The target is thiamine pyrophosphokinase from Cyclobacterium xiamenense.

Target sequence: MSSHHVVREQQEPALLLLGPADWNIPELPQLLEWVPTILVTEENVQEVNSTGIKVDVVLADPNFAKQHPNLAEEQFPLRFLPAKKAHYLPVALDFLIRSGHAAVNILPFDPLHCSQLEPYFAQLDLVFFNSGVRYFPAKDGRLKKWLPACTIQVLGEEGQLIEHRSPEGSEIFPIRYLTSLELTEGLHAFSSNRPFWLGAAASDSG

Starting binder: SPSEEKALKEELKALVDRYQELRRQGKGRYSPEGKEVLAQMADVMSRLLDLRGEPWDPEDWLDNLDLDDVMRFLAFFERN

Backbone model:
């Protein structure tokens, strides 16, 4: 099946695999269901290939690409995207923007570094995963969402004020390093004067 | 009214089925067809909330609405 027409439409979020993650996480089959463009780093490409996942892009030091010329031929149309380890994220996100993607799922990504994603809010819808938690942003500092009874994490700058409204009332609180809320099921509204992230369990496969 | 709520819930269930079929065709939330069905689901959810006195603007949630949210919403209205 030719991928030429799929690339032009860019209908599903890309999947960016940034690190040595447990590739058997429950969320992965759902993320792969729609045949996304898949980007991996050089240190993970062999492991990802061994799972039967077809990789489209490898983020790699130029020396890696030179040392593995047969990989591109054997896995056509796999391509190498030159990057040093410190620049995998911006190089990958810039590539996705240039190639017409609207969205990306990043797996894994450290929640402590979520501010690194803010420069891309105007161009991409970003979601990231870490330790079974799915993180999604309030890009303009406002989010209304129907949420289950759950524990939700709130990420942003230390001391950033969040207003939370729910059926049980409203509160204003500052973000702290590990801010979590216990929610009842229903309509929740969060607002702040700048962007922030919410994190909730990624799967309810229980 | 209970009959209005039931009709809206059935409409929402039909939209869920339509969206799932679109997704099988690769026409999810970033396709024009998928966006239209998501907007219709948001509108029906807003109408259901209006019936319970909790009005909500569907435009506020369009970019963040996903199928899991809709399914949880439906399950809530079935229980309550």
């Amino acid at each position: 099946m030719s991928s030429h027409h799929v690339v032009r439409e860019q209908q599903e979020p890309a999947l960016l695999l940034l690190g040595p993650a447990d590739w058997n996480i429950p969320e992965l089959p759902q993320l792969l269901e729609w045949v996304p463009t898949i980007l991996v780093t050089e240190e993970n490409v062999q492991e990802v290939n061994s799972t039967g996942i077809k990789v489209d892009v490898v983020l790699a030091d130029p020396n890696f690409a030179k040392q593995h010329p047969n990989l591109a031929e054997e896995q056509f149309p796999l391509r190498f995207l030159p990057a040093k380890k410190a620049h995998y994220l911006p190089v990958a996100l810039d590539f996705l923007i240039r190639s017409g993607h609207a969205a990306v799922n990043i797996l894994p990504f450290d929640p402590l570094h979520c501010s690194q994603l803010e420069p891309y809010f105007a161009q991409l819808d970003l979601v990231f995963f870490n330790s079974g938690v799915r993180y999604f942003p309030a890009k303009d500092g406002r989010l209304k969402k129907w949420l289950p009874a759950c524990t939700i994490q709130v990420l942003g700058e230390e001391g950033q004020l969040i207003e939370h409204r729910s059926p049980e009332g409203s509160e204003i609180f500052p973000i702290r390093y590990l801010t979590s809320l216990e929610l009842t099921e229903g309509l929740h509204a969060f607002s702040s004067n700048r962007p922030f992230w919410l994190g909730a369990a990624a799967s309810d496969s229980g | 009214s209970p009959s209005e709520e039931k009709a809206l819930k059935e409409e929402l269930k039909a939209l869920v089925d339509r969206y799932q079929e679109l997704r099988r065709q690769g026409k999810g939330r970033y396709s024009p067809e998928g966006k239209e069905v998501l907007a219709q689901m948001a509108d029906v959810m807003s109408r259901l909330l209006d019936l319970r006195g909790e009005p909500w603007d569907p435009e506020d949630w369009l970019d963040n609405l996903d199928l899991d949210d809709v399914m949880r919403f439906l399950a809530f209205f079935e229980r309550n």

All structures and outcomes here are model predictions, untested by experiment.

Round 1. What would you expect if Lys9Arg/Asp63Glu/Asp69Glu/Arg72Asn were applied to the binder?

Prediction: Expect stronger binding; this becomes the template for further substitutions. In the binder's fourth helix, Glu69 keeps the salt bridge to target Lys145, and its longer side chain also reaches target Trp146, hydrogen-bonding to the backbone. That may outweigh Asn72 giving up a salt bridge to target Asp204. Binder positions 9 and 63 make no lasting contact.

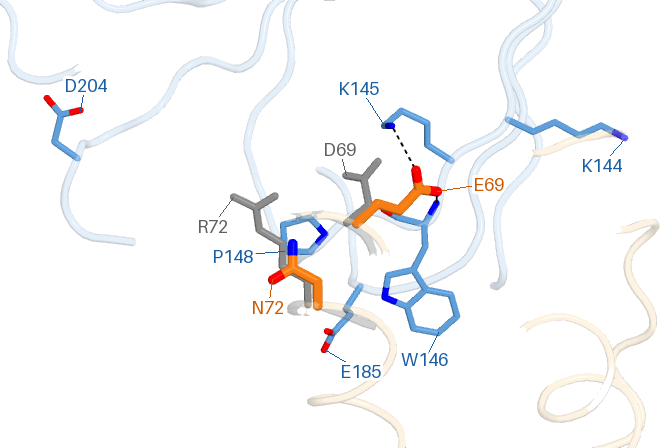
Asp69Glu/Arg72Asn near target Lys145, Trp146 and Asp204, with old side chains gray, new ones orange and target residues blue. Dashes in these pictures mark polar contacts in a single prediction; only those that persist from model to model count as bonds in the text.

Round 2. What's the verdict on Ser1Gly/Glu54Ile/Trp56Tyr?

Prediction: Favourable, so this is the new template. The contacts don't explain why: the binder's Tyr56, in a loop, only grazes target Lys144 and Leu187, where tryptophan packed, and the other two positions stay clear of the target.

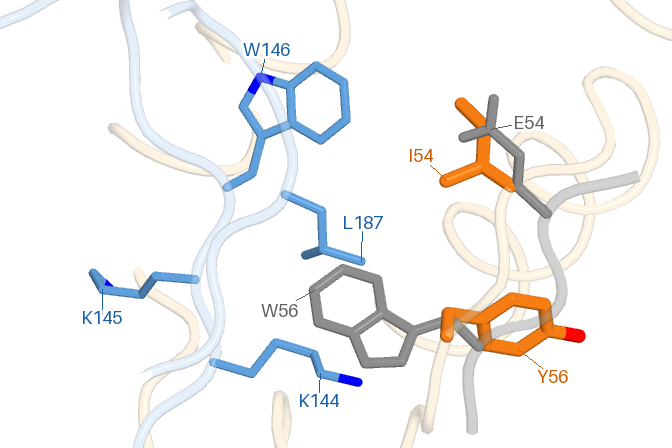
Glu54Ile/Trp56Tyr near target Lys144 and Leu187.

Round 3. Is binding gained or reduced with Arg23His/Pro55Leu/Glu63Ile/Glu69Phe?

Prediction: Greatly reduced, with no reliable pose. In the template, first-helix Arg23 pairs with target Glu12 and Glu69 with target Lys145. Neither replacement carries a full charge, so both salt bridges are probably forfeited.

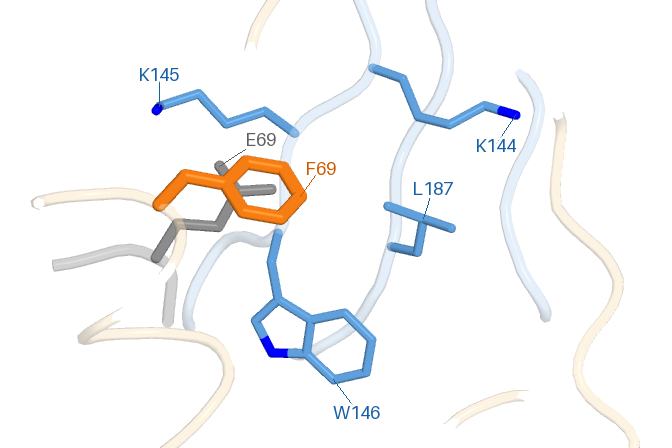
Glu69Phe near target Lys145 and Trp146.

Round 4. What is the expected outcome of Arg23Trp/Asp68Asn/Asn72Val/Phe76Trp?

Prediction: Much diminished binding, in a different pose. Binder residue 23 leaves target Glu12 and Trp34, residue 76 leaves target Trp146, and residue 68 trades target Ser203 for a patch around Asp125. The new contacts apparently cannot replace the old.

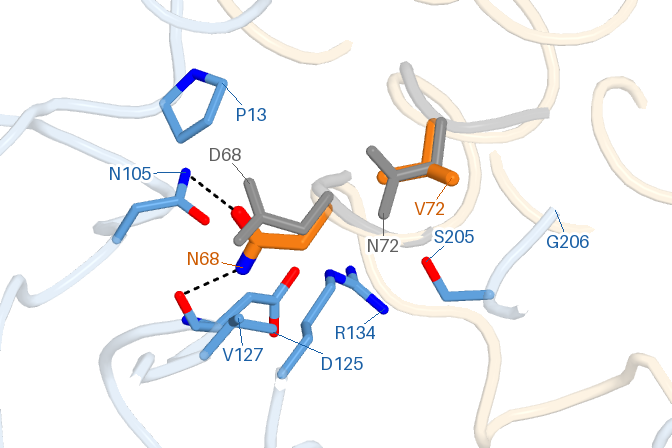
Asp68Asn/Asn72Val near target Asp125 and Arg134, with the old binder laid onto the new pose.

Round 5. True or false: Gln20Pro/Arg29Val/Tyr56Phe would cost the binder some binding.

Prediction: True, binding weakens, although all three residues gain contact: Pro20 with target Trp34, Val29 with target Gln11, and Phe56 with target Lys144 and Leu187. Proline lacks a backbone NH and may strain the binder's first helix.

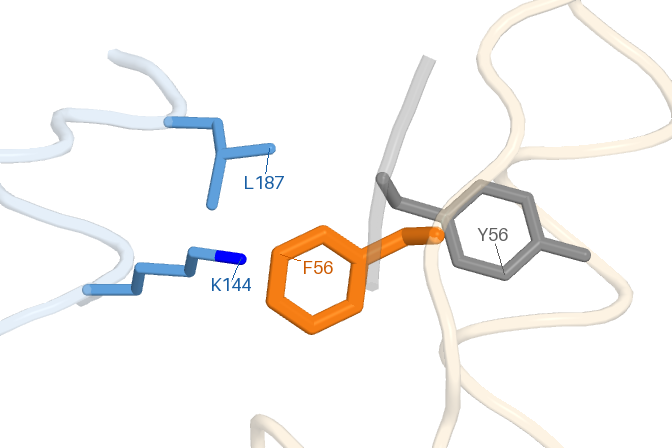
Tyr56Phe beside target Lys144 and Leu187.

Round 6. What would you expect from Leu49Phe/Pro55Ala/Asp66Thr?

Prediction: Expect much weaker binding. The binder's Phe49 now rests against target Trp146, but short, neutral Thr66 loses its loop's salt bridge to target Lys145, a plausible cause.

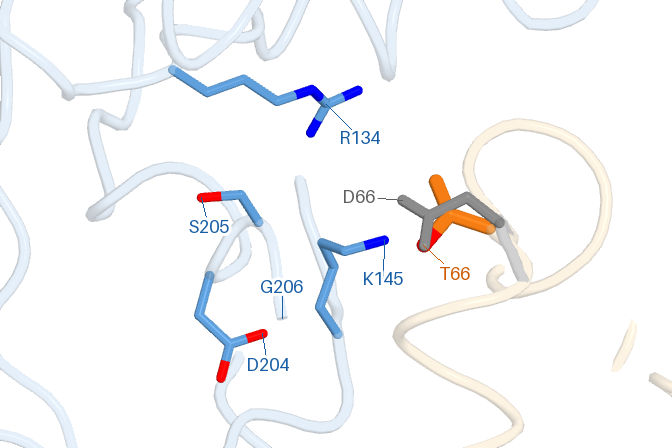
Asp66Thr near target Arg134 and Lys145.

Round 7. What's the verdict on Arg23Phe/Asp57Phe/Phe76Ala?

Prediction: Very unfavourable. The binder's Phe57 gains contact with target Lys144, but its Asp60 loses the salt bridge to that lysine. Phe23 cannot pair with target Glu12, and little Ala76 no longer reaches target Glu185. Added hydrophobic bulk seems a poor exchange for charge pairs.

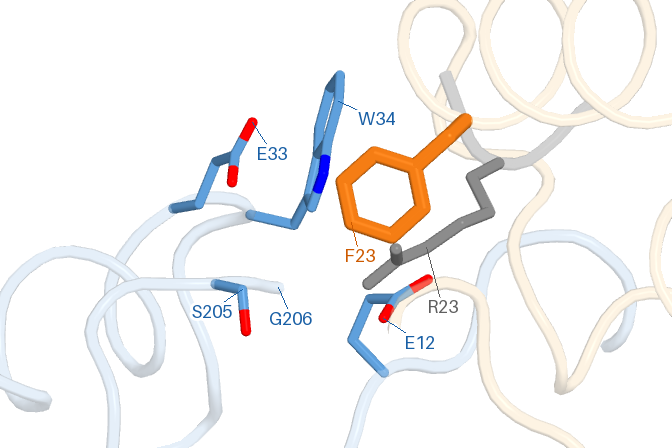
Arg23Phe near target Glu12, Glu33 and Trp34.

Round 8. Is binding gained or reduced with Gln25Leu/Tyr30Leu/Asp68Glu/Phe76Leu?

Prediction: Sharply reduced, and the binder's placement is uncertain. The template's loop residue Tyr30 lies against target Ala102 and Ala103 and hydrogen-bonds to target Asp125. Leucine has neither ring nor hydroxyl, though the substitutions at 68 and 76 also alter contact residues.

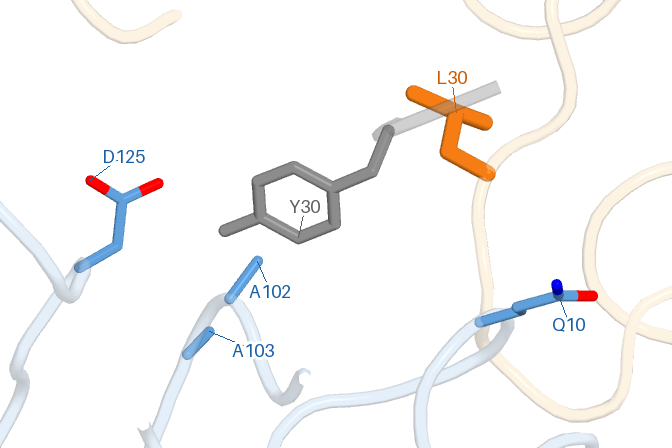
Tyr30Leu near target Ala102, Ala103 and Asp125, laid onto the template's pose.

Round 9. What is the expected outcome of Pro55Glu/Tyr56Leu/Asn72His/Phe76Ala?

Prediction: Diminished binding. The binder's Leu56 settles against target Lys144 and Leu187, and His72 against target Pro148. These gains may be outweighed as Ala76 loses target Glu185 and the binder's Arg23 loses its salt bridge.

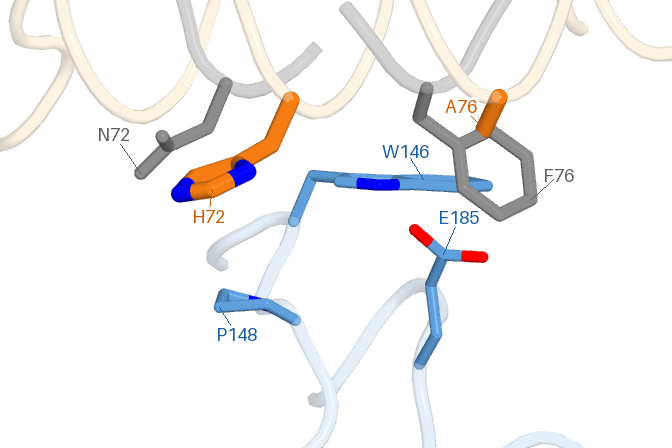
Asn72His/Phe76Ala near target Trp146, Pro148 and Glu185.

Round 10. True or false: Tyr30Ile/Asp60His/Phe73Ile would cost the binder some binding.

Prediction: True, much is lost. Ile30 abandons the target's Ala102, Ala103 and Asp125 for its Glu9 and Gln11. Third-helix His60 touches target Lys144 without the salt bridge, while Ile73 still meets target Trp146. The lost polar interactions are the likelier culprits.

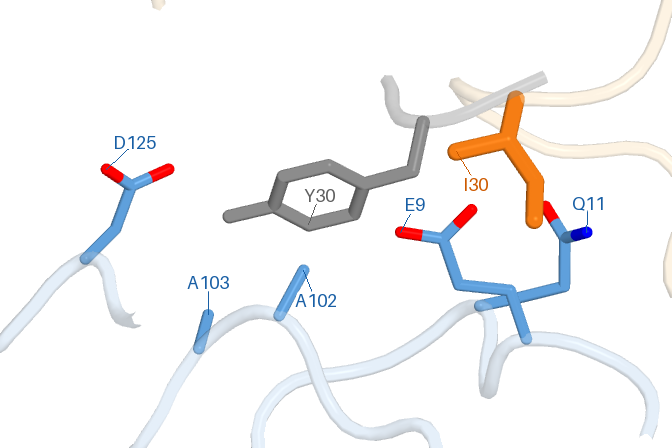
Tyr30Ile near target Glu9, Gln11 and Asp125.

Round 11. What would you expect from Gln25Arg/Asp66Glu/Arg79Ile?

Prediction: Expect roughly unchanged binding; the template stays. The longer Glu66 pairs with target Arg134 as well as Lys145, while Ile79 drops the salt bridge to target Glu185. Gain and loss may cancel.

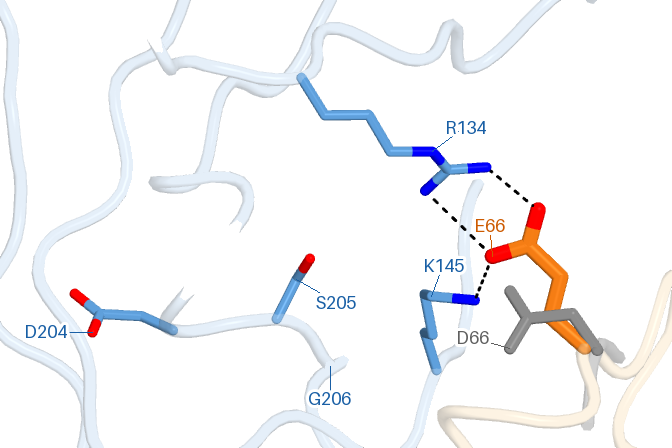
Asp66Glu near target Arg134 and Lys145.

Round 12. What's the verdict on Tyr19Glu/Arg23Phe/Tyr30Lys/Glu69Leu?

Prediction: Strongly unfavourable, without a dependable pose. The binder's partners for target Glu12, Asp125 and Lys145 are all replaced together, so blame cannot be apportioned.

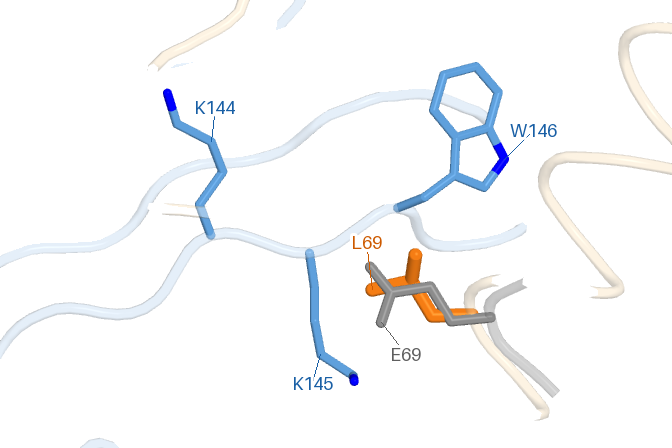
Glu69Leu near target Lys145 and Trp146, laid onto the template's pose.

Round 13. Is binding gained or reduced with Arg23Asp/Arg24Phe/Tyr30Met/Leu67His?

Prediction: Greatly reduced. Asp23 puts a negative charge beside target Glu12, probably turning attraction into repulsion. Phe24 loses target Trp34, and Met30 retains only target Ala102 among tyrosine's partners.

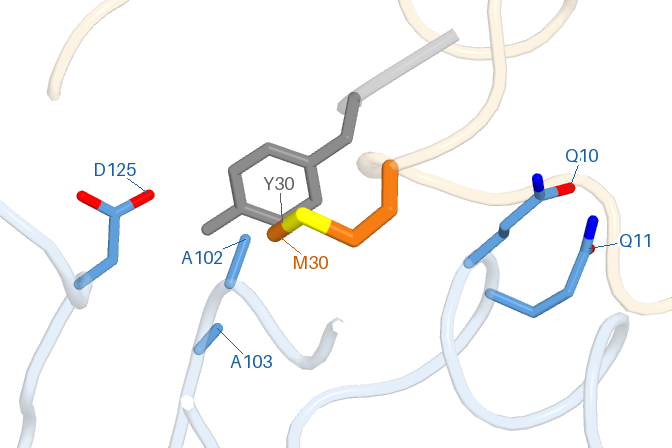
Tyr30Met near target Ala102, Ala103 and Asp125.

Round 14. What is the expected outcome of Arg29Met/Asp66Asn/Phe76Leu?

Prediction: Much diminished binding, with no trustworthy pose. Asn66 resembles aspartate in shape but lacks the charge that attracts target Lys145, and Leu76 removes a ring from target Trp146. Either could matter.

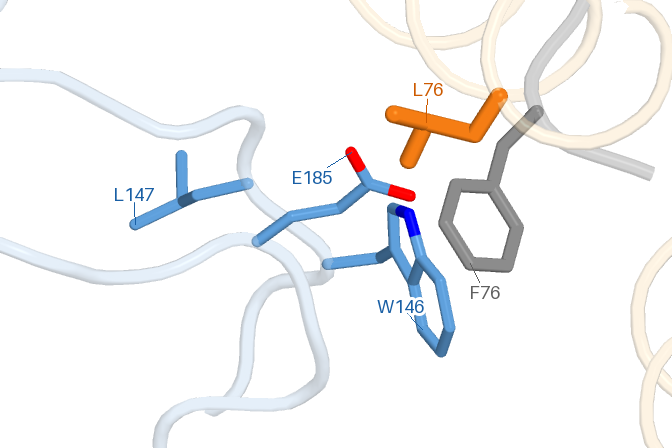
Phe76Leu near target Trp146 and Glu185.

Round 15. True or false: Asp60Pro/Asp68Gln/Glu69Arg would cost the binder some binding.

Prediction: True, and heavily; the pose is unresolved. The binder loses three acids, including partners of target Lys144 and Lys145. Arg69 would probably repel those lysines, and Pro60 may distort the third helix.

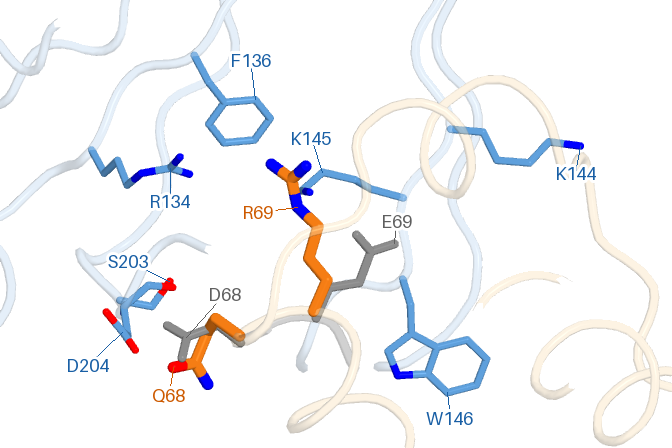
Asp68Gln/Glu69Arg near target Lys145 and Ser203, laid onto the template's pose.

Round 16. What would you expect from Ala7Arg/Leu38Val/Tyr56Ile?

Prediction: Expect stronger binding, making this the template. Ile56 packs against target Lys144 and Leu187, which tyrosine only brushed, while Arg7 and Val38 make no lasting contact. The binder's Gly28 and Tyr30 also gain backbone hydrogen bonds to target Glu12 as Arg23 releases it. Phenylalanine and leucine packed at 56 too, in variants that fared worse, so that contact alone guarantees nothing.

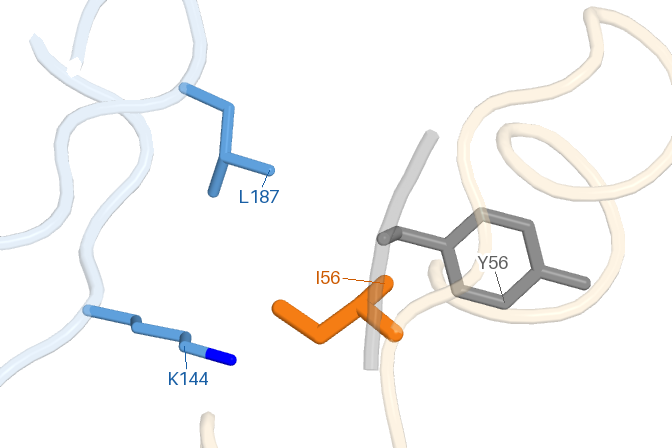
Tyr56Ile beside target Lys144 and Leu187.

Round 17. What's the verdict on Ile56Ser/Asp68Thr/Asn72His?

Prediction: Unfavourable, with weaker binding and a changed pose. Small, polar Ser56 loses target Lys144 and Leu187. Thr68 leaves its hydrogen-bond partners, target Ser203 and Asp204, for the region around Asp125, and His72 meets target Glu27 and Arg134. The two lost footholds may explain the shift.

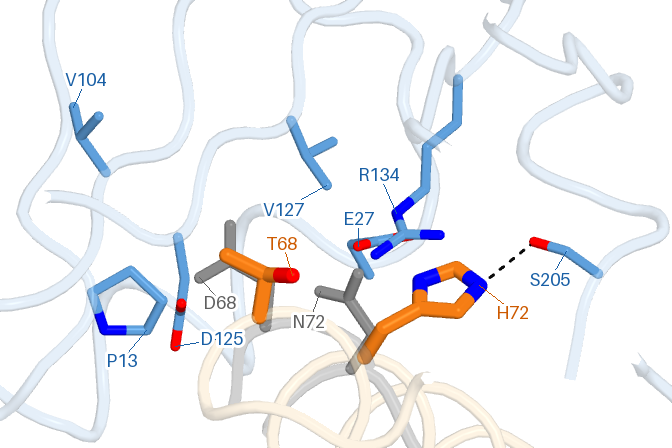
Asp68Thr/Asn72His near target Glu27, Asp125 and Arg134, with the old binder laid onto the new pose.

The best design is the template from round 16, which also carries the substitutions of rounds 1 and 2. It is predicted to bind far better than the starting binder, through a confidently modelled interface.

Final binder: GPSEEKRLREELKALVDRYQELRRQGKGRYSPEGKEVVAQMADVMSRLLDLRGIPIDPEDWLENLDLDEVMNFLAFFERN

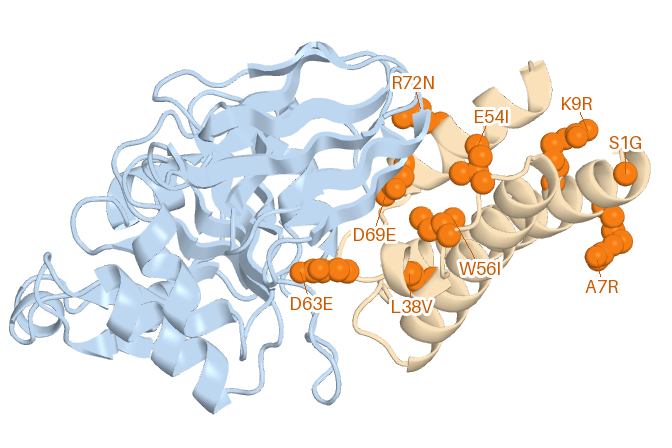
The final complex, with the target pale blue, the binder pale orange and side chains that differ from the start as orange spheres.

Because substitutions always come in groups, each position's role is an inference. The predictions favor a binder that meets the target's Lys144–Trp146 strand with acids and nonpolar side chains. Binder Asp60 pairs with target Lys144, and Glu69 and an acid at 66 pair with target Lys145. Binder Trp61, Phe73 and Phe76 cover target Trp146, while Ile56 packs on target Lys144 and Leu187. Binder Asp68 hydrogen-bonds to target Ser203 and Asp204.

Elsewhere, the predictions favor binder Tyr30, with its ring against target Ala102 and Ala103 and its hydrogen bond to target Asp125. They also favor binder Arg23, which finally rests on target Trp34 and pairs with target Glu33. Binder Arg79 pairs with target Glu185 but appears more negotiable.

The changes to avoid are removing the binder's negative charge at 60, 66 or 69, replacing its Arg23, Tyr30, Asp68 or Phe76, and putting proline into its helices. Every variant that does any of these is predicted to bind worse than its template.